# Design review: a minibinder for holo-[acyl-carrier-protein] synthase

A lone tyrosine stood out among the mostly aliphatic and small polar side chains of the binding site, a surface formed largely by β-strands. The target was holo-[acyl-carrier-protein] synthase from a Syntrophobacteraceae bacterium, and the design was a 74-residue minibinder. All structures and effects on binding were computed, and none was measured.

Target sequence: MIRIFQGIDLVNVDKLQRVIARHSAFVEDIYTPRERKYCMAHSSPHRHLAGRFAVKEACLKALGQGISSSGIGRVLTDIEVLSKPHGPPELILHGWAAALGKRKHIVQRTVSISHSGDYAVAMVVLVGMDPFHVSSEGF

Starting binder sequence: SITFYFSNPFEIKEKNEILIVASYKSPEGVEYLYMYLDIEKEELVSISSEKPPDLSKEEVEKLEKEAKENMEKN

The two are predicted to dock like this:
């Protein structure tokens, strides 16, 4: 009935910074305008970018898409992290990721992020309410 | 549902690992998990409910305090 999907990811901040420096479109391809605005408002934007990247990768793992899903990960803007004045960050799924979450019957999503100068770590937990019988079983 | 609040990443240099202490609220109060991540592979190694045996009591208490303070801020 209840299913738990989870993913954890570690991102090296300096490594990500070098990728961004070498690939001018990386930030626009990976982060939403709201995420970019939030991250760039900080004195250490790359730590916050690394945190969001870690969330997106952790979310892909939780959705069962795996590490080698770079072709699928092309739409990482569909996995959005929104900071709130109170409480933990919010995970918002759009487009492809929202459709996949709906197929998995996801009813709750939680995000945990921590970062220091060197590393960012994120965990995503998705809670699904799986129906007893799946009517789309292909008859 | 359970929300986890993290300590700052703590590097265990001799193992090439990152330790994260995660706090959460259960019916029995504030509880902790200890998550180890491989720096080279960038993936989870293990999760334990037991305090890290190789860290000093002071190191563990600092990380637990960081995680708990993050929980209390939210």
């Amino acid at each position: 009935m209840i299913r738990i999907f989870q993913g954890i990811d570690l991102v090296n901040v300096d490594k990500l910074q070098r990728v961004i420096a070498r690939h001018s479109a990386f930030v626009e391809d990976i982060y939403t305008p709201r995420e970019r605005k939030y991250c760039m408002a900080h004195s250490s934007p790359h730590r916050h970018l690394a945190g969001r990247f870690a969330v997106k990768e952790a979310c892909l793992k939780a959705l069962g898409q795996g590490i080698s899903s770079s072709g699928i990960g092309r739409v990482l803007t569909d996995i959005e992290v929104l900071s709130k004045p109170h409480g933990p960050p919010e995970l918002i799924l759009h487009g492809w990721a929202a459709a996949l979450g709906k197929r998995k019957h996801i009813v709750q999503r939680t995000v945990s992020i921590s970062h220091s100068g060197d590393y960012a770590v994120a965990m995503v937990v998705l809670v699904g309410m799986d129906p007893f019988h799946v009517s789309s079983e292909g008859f | 549902s359970i929300t986890f609040y993290f300590s700052n990443p703590f590097e265990i240099k001799e193992k090439n690992e990152i330790l994260i202490v995660a706090s959460y609220k259960s019916p029995e109060g504030v509880e902790y998990l200890y998550m180890y991540l491989d720096i080279e592979k960038e993936e989870l190694v293990s999760i334990s409910s037991e305090k890290p045996p190789d860290l000093s009591k002071e190191e563990v208490e600092k990380l637990e305090k960081e995680a708990k303070e993050n929980m209390e801020k939210n």

In the starting model, the binder's N-terminal loop followed a target strand, with the backbone of binder F4 and S7 hydrogen-bonded to target S112 and S114. Binder I18, I20, M35, L37, I39 and L44 covered a hydrophobic patch made of target I8, L10, Y119 and V121. Each variant was made from the working design, meaning the best one so far, and compared with it.

## 1. S26→T

The binder was modified through S26→T, and its predicted affinity held about steady. Neither serine nor the slightly bulkier threonine kept in contact with the target from this second-strand position. Elsewhere, binder E11 no longer sat near the like-charged target D118, with no evident benefit. The substitution was not kept.

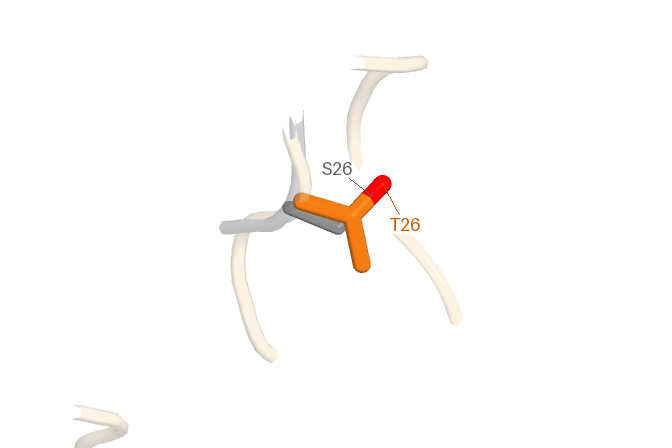
Binder S26→T, with the old side chain gray and the new one orange; target residues, blue in close-ups, were too distant to draw here. Only one of the repeated predictions is pictured each time, with dashes for its possible hydrogen bonds; a bond that most other predictions lack is treated as absent in the text.

## 2. F6→Q and L37→V

In terms of predicted binding, F6→Q with L37→V was a large step backward. In the binder's loop, F6 had lain across target S112 to S114 and V121 to M123, while L37 in its third strand had met target L10 and V121. The variant could not be placed reliably and was dropped. A polar amide and a shorter branched side chain probably covered this surface less well, though their effects were not separated.

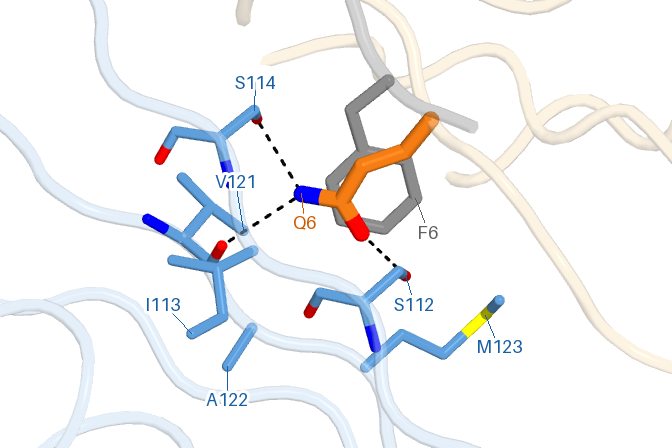
Binder F6→Q beside target S112 to S114 and V121 to M123.

## 3. D38→V and N74→S

According to the model, D38→V with N74→S likely diminished binding. Binder D38, in the third strand, had only grazed target L10, while the terminal N74 had rested against target G87 and hydrogen-bonded to its backbone. Serine may have been too short for that bond, but the variant gave no dependable complex to check. The working design stayed unchanged.

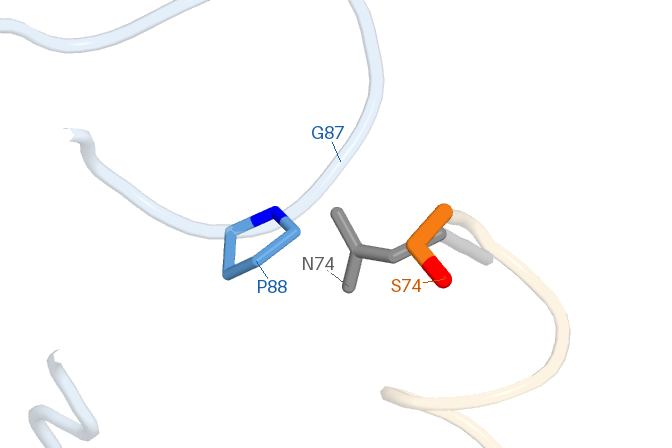
Binder N74→S near target G87 and P88, with the variant laid onto the earlier design's pose.

## 4. F6→Y and M35→Y

For the binder carrying F6→Y and M35→Y, modelled association was strongly disfavored. The first substitution added a hydroxyl to a ring already lying against the target. The second put a rigid aromatic group in the third strand, where flexible methionine had touched target I8. Either could have crowded the interface, but the binding arrangement was left unresolved. Neither was kept.

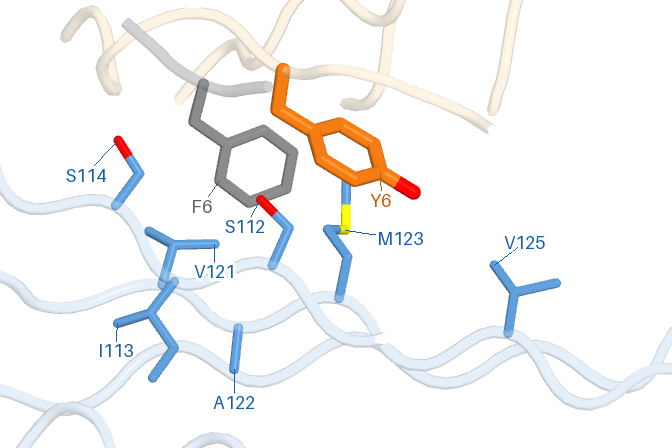
Binder F6→Y with target S112 to S114, V121 to M123 and V125.

## 5. E42→Q

Under E42→Q, predicted affinity went down sharply. Binder E42, in the fourth strand, had leaned on target L10 and formed a salt bridge with target K15. Glutamine preserved the size but removed the charge, and the binder no longer had a well-defined position. This suggested that the negative charge helped to place the starting design, and glutamate was retained.

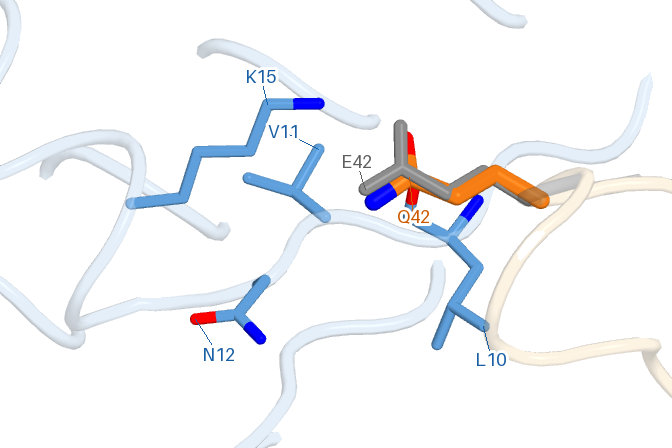
Binder E42→Q, overlaid on the earlier pose, near target L10, V11, N12 and K15.

## 6. E42→G

For E42→G, computed binding was much lower. Glycine removed both the carboxylate that had paired with target K15 and the carbons that had met target L10, and it may also have loosened the binder's strand. No reliable complex emerged, and the variant was discarded.

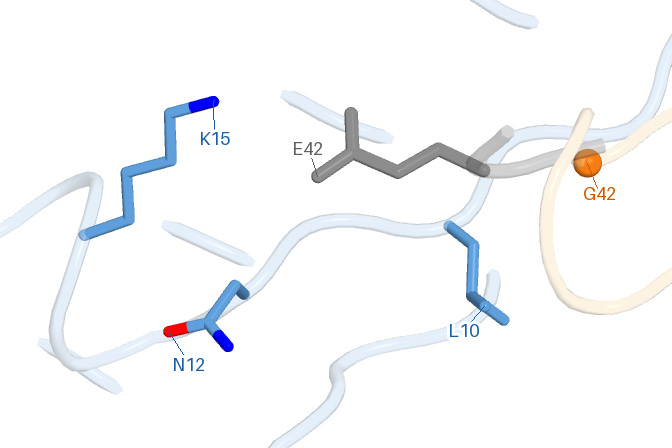
Binder E42→G with target L10, N12 and K15.

## 7. D38→I

When the binder was modified through D38→I, its predicted affinity fell steeply. Its placement became uncertain, which the aspartate's marginal contact with target L10 did not explain. Binder D38 may instead have supported the binder's own local structure, and it stayed in the working design.

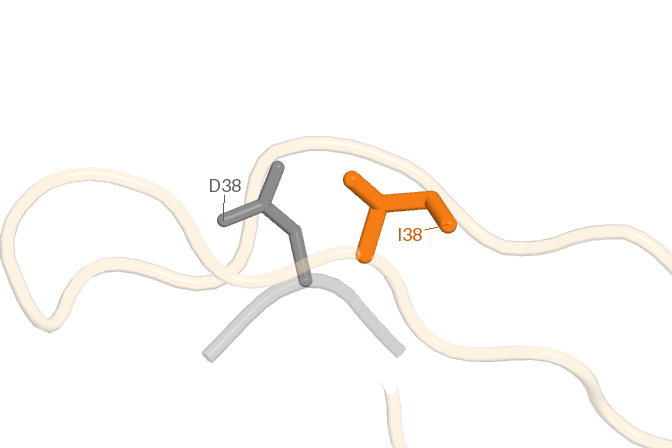
Binder D38→I, overlaid on the earlier pose, with no target residue near enough to draw.

## 8. T3→R and F6→L

In terms of predicted binding, T3→R with F6→L was a large improvement. In the binder's loop, T3 had only brushed target P88 and T110, whereas arginine lay against both and hydrogen-bonded to the backbone of target V111. Binder L6 stayed on target S112 to S114 but lacked phenylalanine's reach to target V121 to M123.

Elsewhere, binder I2 gained a backbone hydrogen bond to target T110, binder F4 reached target V125, and binder M35 reached target M123. Binder S1 lost its hydrogen bond to target Q108, and binder L37 left target V121. Binder E42 lost its salt bridge to target K15, so that pairing was not indispensable in every model. The loop may have seated better along the target strand, but neither substitution could take sole credit. Both entered the working design.

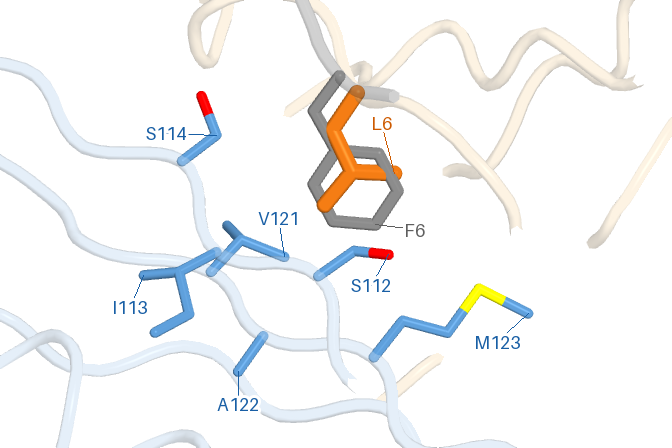
Binder F6→L against target S112 to S114 and V121 to M123.

## 9. I2→L and E31→F

From what the model showed, I2→L with E31→F likely enhanced binding. In the binder's loop, L2 kept isoleucine's contact with target V125 and its backbone bond to target T110, adding contact with target I4 and a backbone bond to target Q108. Leucine's different branching may have suited this hydrophobic spot. Binder position 31, in the third strand, made no lasting target contact before or after, although an indirect contribution remained possible. Both substitutions were carried forward.

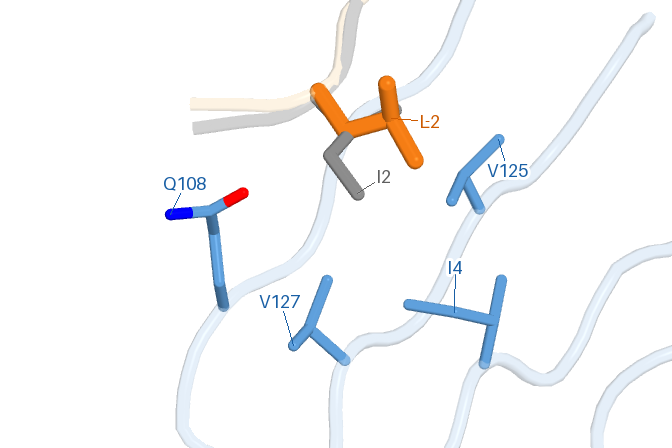
Binder I2→L among target I4, Q108, V125 and V127.

## 10. R3→Y and L44→W

For the binder carrying R3→Y and L44→W, predicted association was heavily disfavored. Tyrosine still covered target P88 and T110 but lost arginine's bond to the target V111 backbone, and binder L2 slipped off target I4. In the fourth strand, tryptophan touched target I8 as leucine had, finding no new partner for its bulk. The lost bond was a plausible cause, though not an isolated one. Neither substitution was kept.

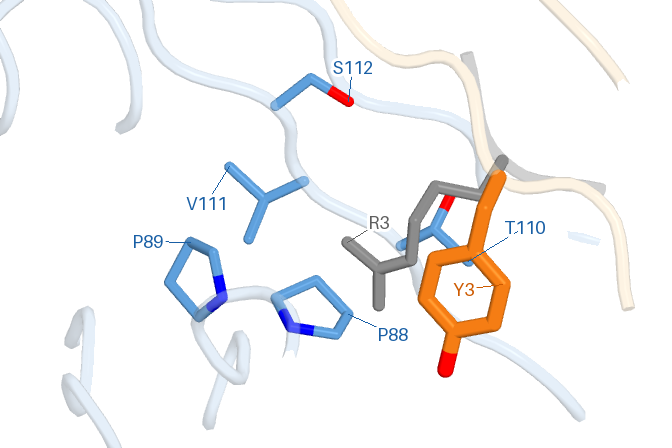
Binder R3→Y near target P88, P89 and T110 to S112.

## 11. I20→L and E43→I

Under I20→L and E43→I, computed affinity went down. Binder position 20, in the second strand, met target V121 with either side chain, and position 43, in the fourth, had no persistent contact in either form. Binder N74 even gained contact with target G87, so the contacts did not account for the decline. The variant was set aside.

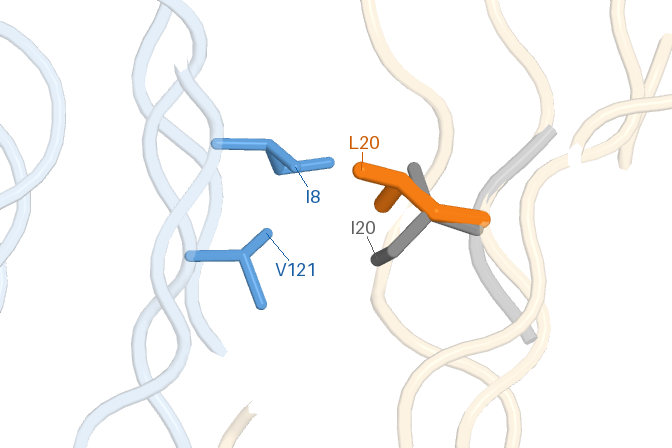
Binder I20→L beside target I8 and V121.

## 12. L6→F and E11→F

For L6→F with E11→F, predicted binding was far lower. Binder L6 had rested on target S112 and S114, and E11, in the first strand, had skimmed target Y119. The variant had no trustworthy placement and was dropped. The restored ring may no longer have fitted the altered loop, but the lost charge at binder position 11 could also have mattered.

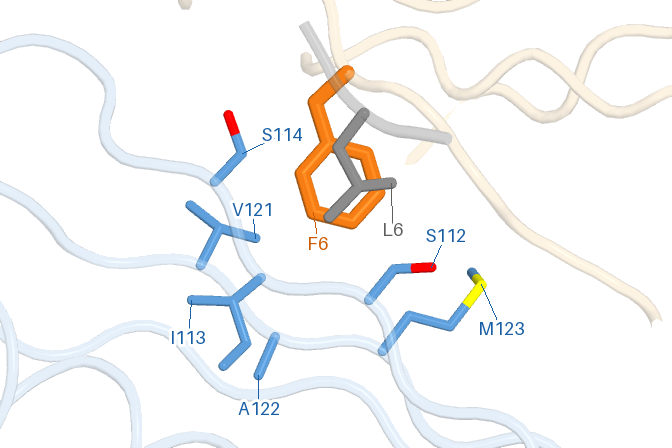
Binder L6→F with target S112 to S114 and V121 to M123.

## 13. D38→Y and N74→H

The binder was modified through D38→Y and N74→H, and its expected affinity fell markedly. Tyrosine made only the same glancing contact with target L10 as aspartate. Histidine touched target G87 as well as P88, where asparagine had rested. These contacts left the loss unexplained, although it matched the earlier declines when binder D38 was replaced. Neither substitution was adopted.

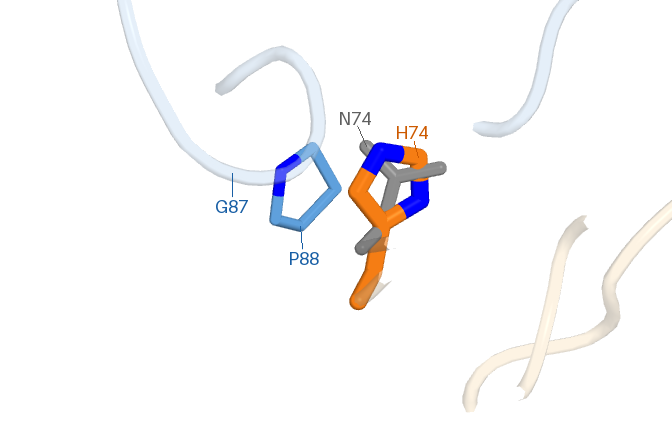
Binder N74→H beside target G87 and P88.

## 14. L6→N and L37→D

In terms of modelled binding, L6→N with L37→D was a major step backward. Binder L6 had covered target S112 and S114, and binder L37 had covered target I8 and L10. Both replacements were polar, and burying aspartate against that hydrophobic patch would probably have been costly. The model found no convincing arrangement, and both leucines were retained.

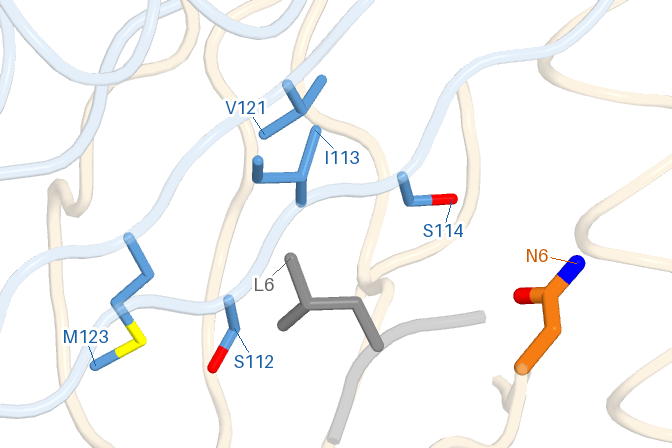
Binder L6→N, overlaid on the earlier pose, near target S112 to S114, V121 and M123.

## 15. L6→Y and I39→S

By the model's account, L6→Y with I39→S likely diminished binding greatly. Tyrosine may have been too large for leucine's place over target S112 and S114, while serine removed the hydrophobic loop side chain that had met target Y119. The complex was too uncertain to show new contacts, and the working design stood.

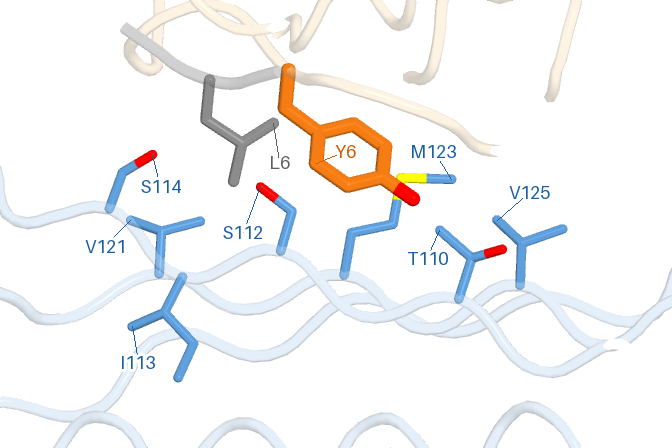
Binder L6→Y with target T110, S112 to S114, V121, M123 and V125.

## 16. L2→I and L6→F

For the binder carrying L2→I and L6→F, computed association was strongly disfavored. These reversions changed the side chains facing target I4 and V125 and target S112 and S114, respectively, and left no secure binding position. Because binder I2 had been tolerated in variant 8, the phenylalanine seemed the likelier cause, though it was not tested alone. Neither reversion was kept.

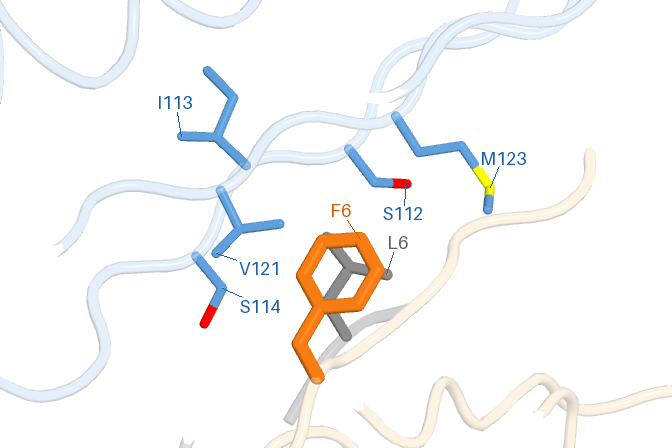
Binder L6→F near target S112 to S114, V121 and M123.

## 17. R3→Q

Under R3→Q, predicted affinity went up. Glutamine preserved arginine's contacts with target P88 and T110 and its bond to the target V111 backbone, and it added a hydrogen bond to target S112. An amide able both to donate and to accept hydrogen bonds probably suited this polar stretch better. Binder Q3 joined the working design.

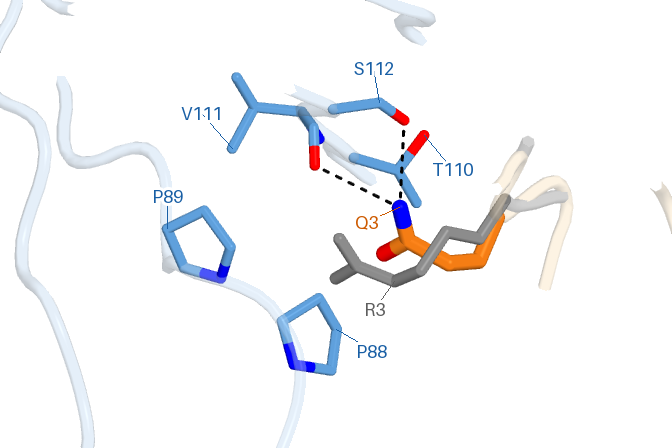
Binder R3→Q beside target P88, P89 and T110 to S112.

## 18. F4→Y and E42→K

For F4→Y with E42→K, modelled binding was lower. Binder Y4 reproduced phenylalanine's backbone bond to target S112 and its contacts with target M123 and V125. In the working design, binder E42 had touched target L10, bonded to the target N12 backbone and once more paired with target K15. Lysine exchanged all of these for a backbone hydrogen bond to target K61, while binder I39 replaced L37 against target L10. Repulsion from target K15 may have contributed, but a cost from the tyrosine was not excluded. The variant was dropped.

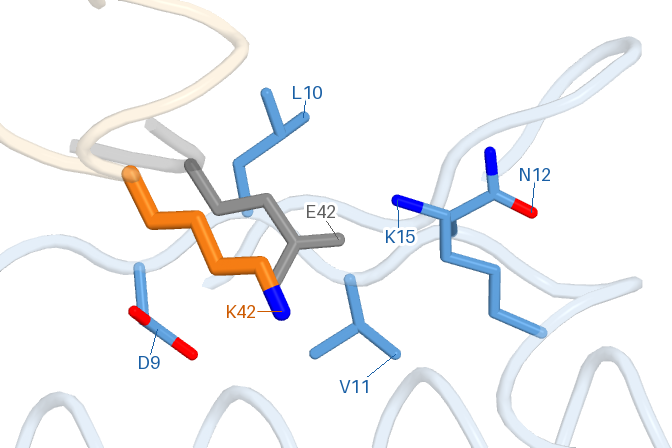
Binder E42→K near target D9 to N12 and K15.

## 19. S7→Q

With the binder modified through S7→Q, predicted affinity fell sharply. This loop position kept its backbone bond to target S114, while neighboring binder N8 left target S116 and hydrogen-bonded to target S114. The longer side chain may have disturbed the loop's shape, though the contact changes hardly explained so large a loss. Serine was retained.

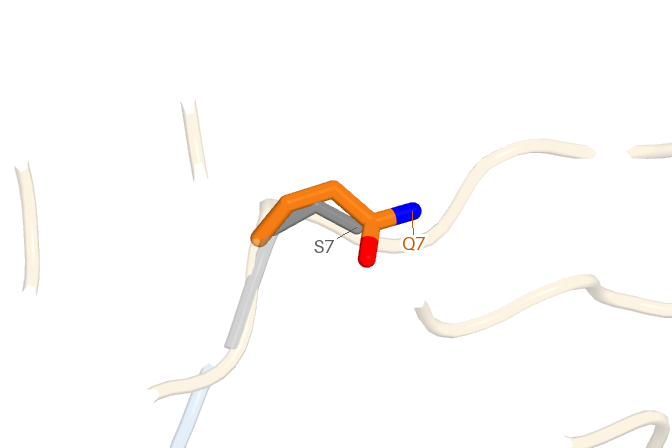
Binder S7→Q, with no target residue close enough to draw.

## The resulting design and what the target favored

The best design overall was variant 17, which was predicted to bind far better than the start. It differed from the start by I2→L, T3→Q, F6→L and E31→F.

Final binder sequence: SLQFYLSNPFEIKEKNEILIVASYKSPEGVFYLYMYLDIEKEELVSISSEKPPDLSKEEVEKLEKEAKENMEKN

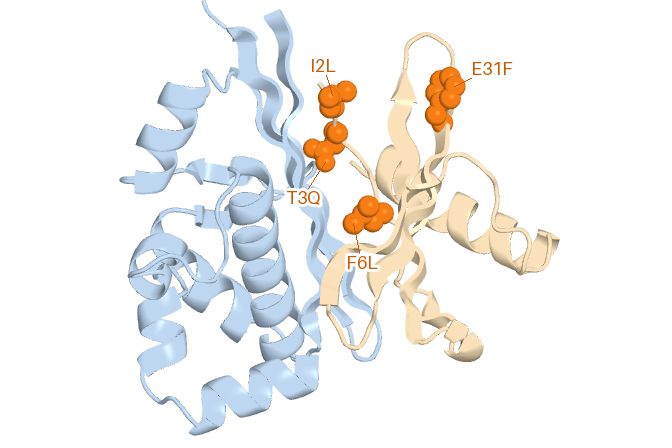
The whole final complex, with the target pale blue, the binder pale orange and the side chains that differed from the start as orange spheres.

The predictions favored an N-terminal loop held to target T110, S112 and S114 through the backbone of binder positions 2, 4 and 7. In the best loop, binder L2 met target I4, V125 and V127, binder F4 covered target M123 and V125, and binder L6 lay over target S112 to S114. Binder position 3 did best with a hydrogen-bonding amide facing target V111 and S112, the only gain traced to a single substitution. At position 7, small serine was strongly preferred to glutamine.

Beyond the loop, the favored models kept hydrophobic side chains at binder positions 18, 20, 35, 37, 39 and 44, over target I8, L10, Y119, V121 and M123. They also kept acidic binder E42 near target K15, binder N74 by target G87 and P88, and binder D38 despite its slight contact.

The predictions argued most directly against replacing binder E42 or D38 and against lengthening S7. On the weaker evidence of paired substitutions, they also disfavored aromatic or polar residues at binder position 6, large rings at positions 3, 35 and 44, and smaller or polar side chains at positions 37 and 39.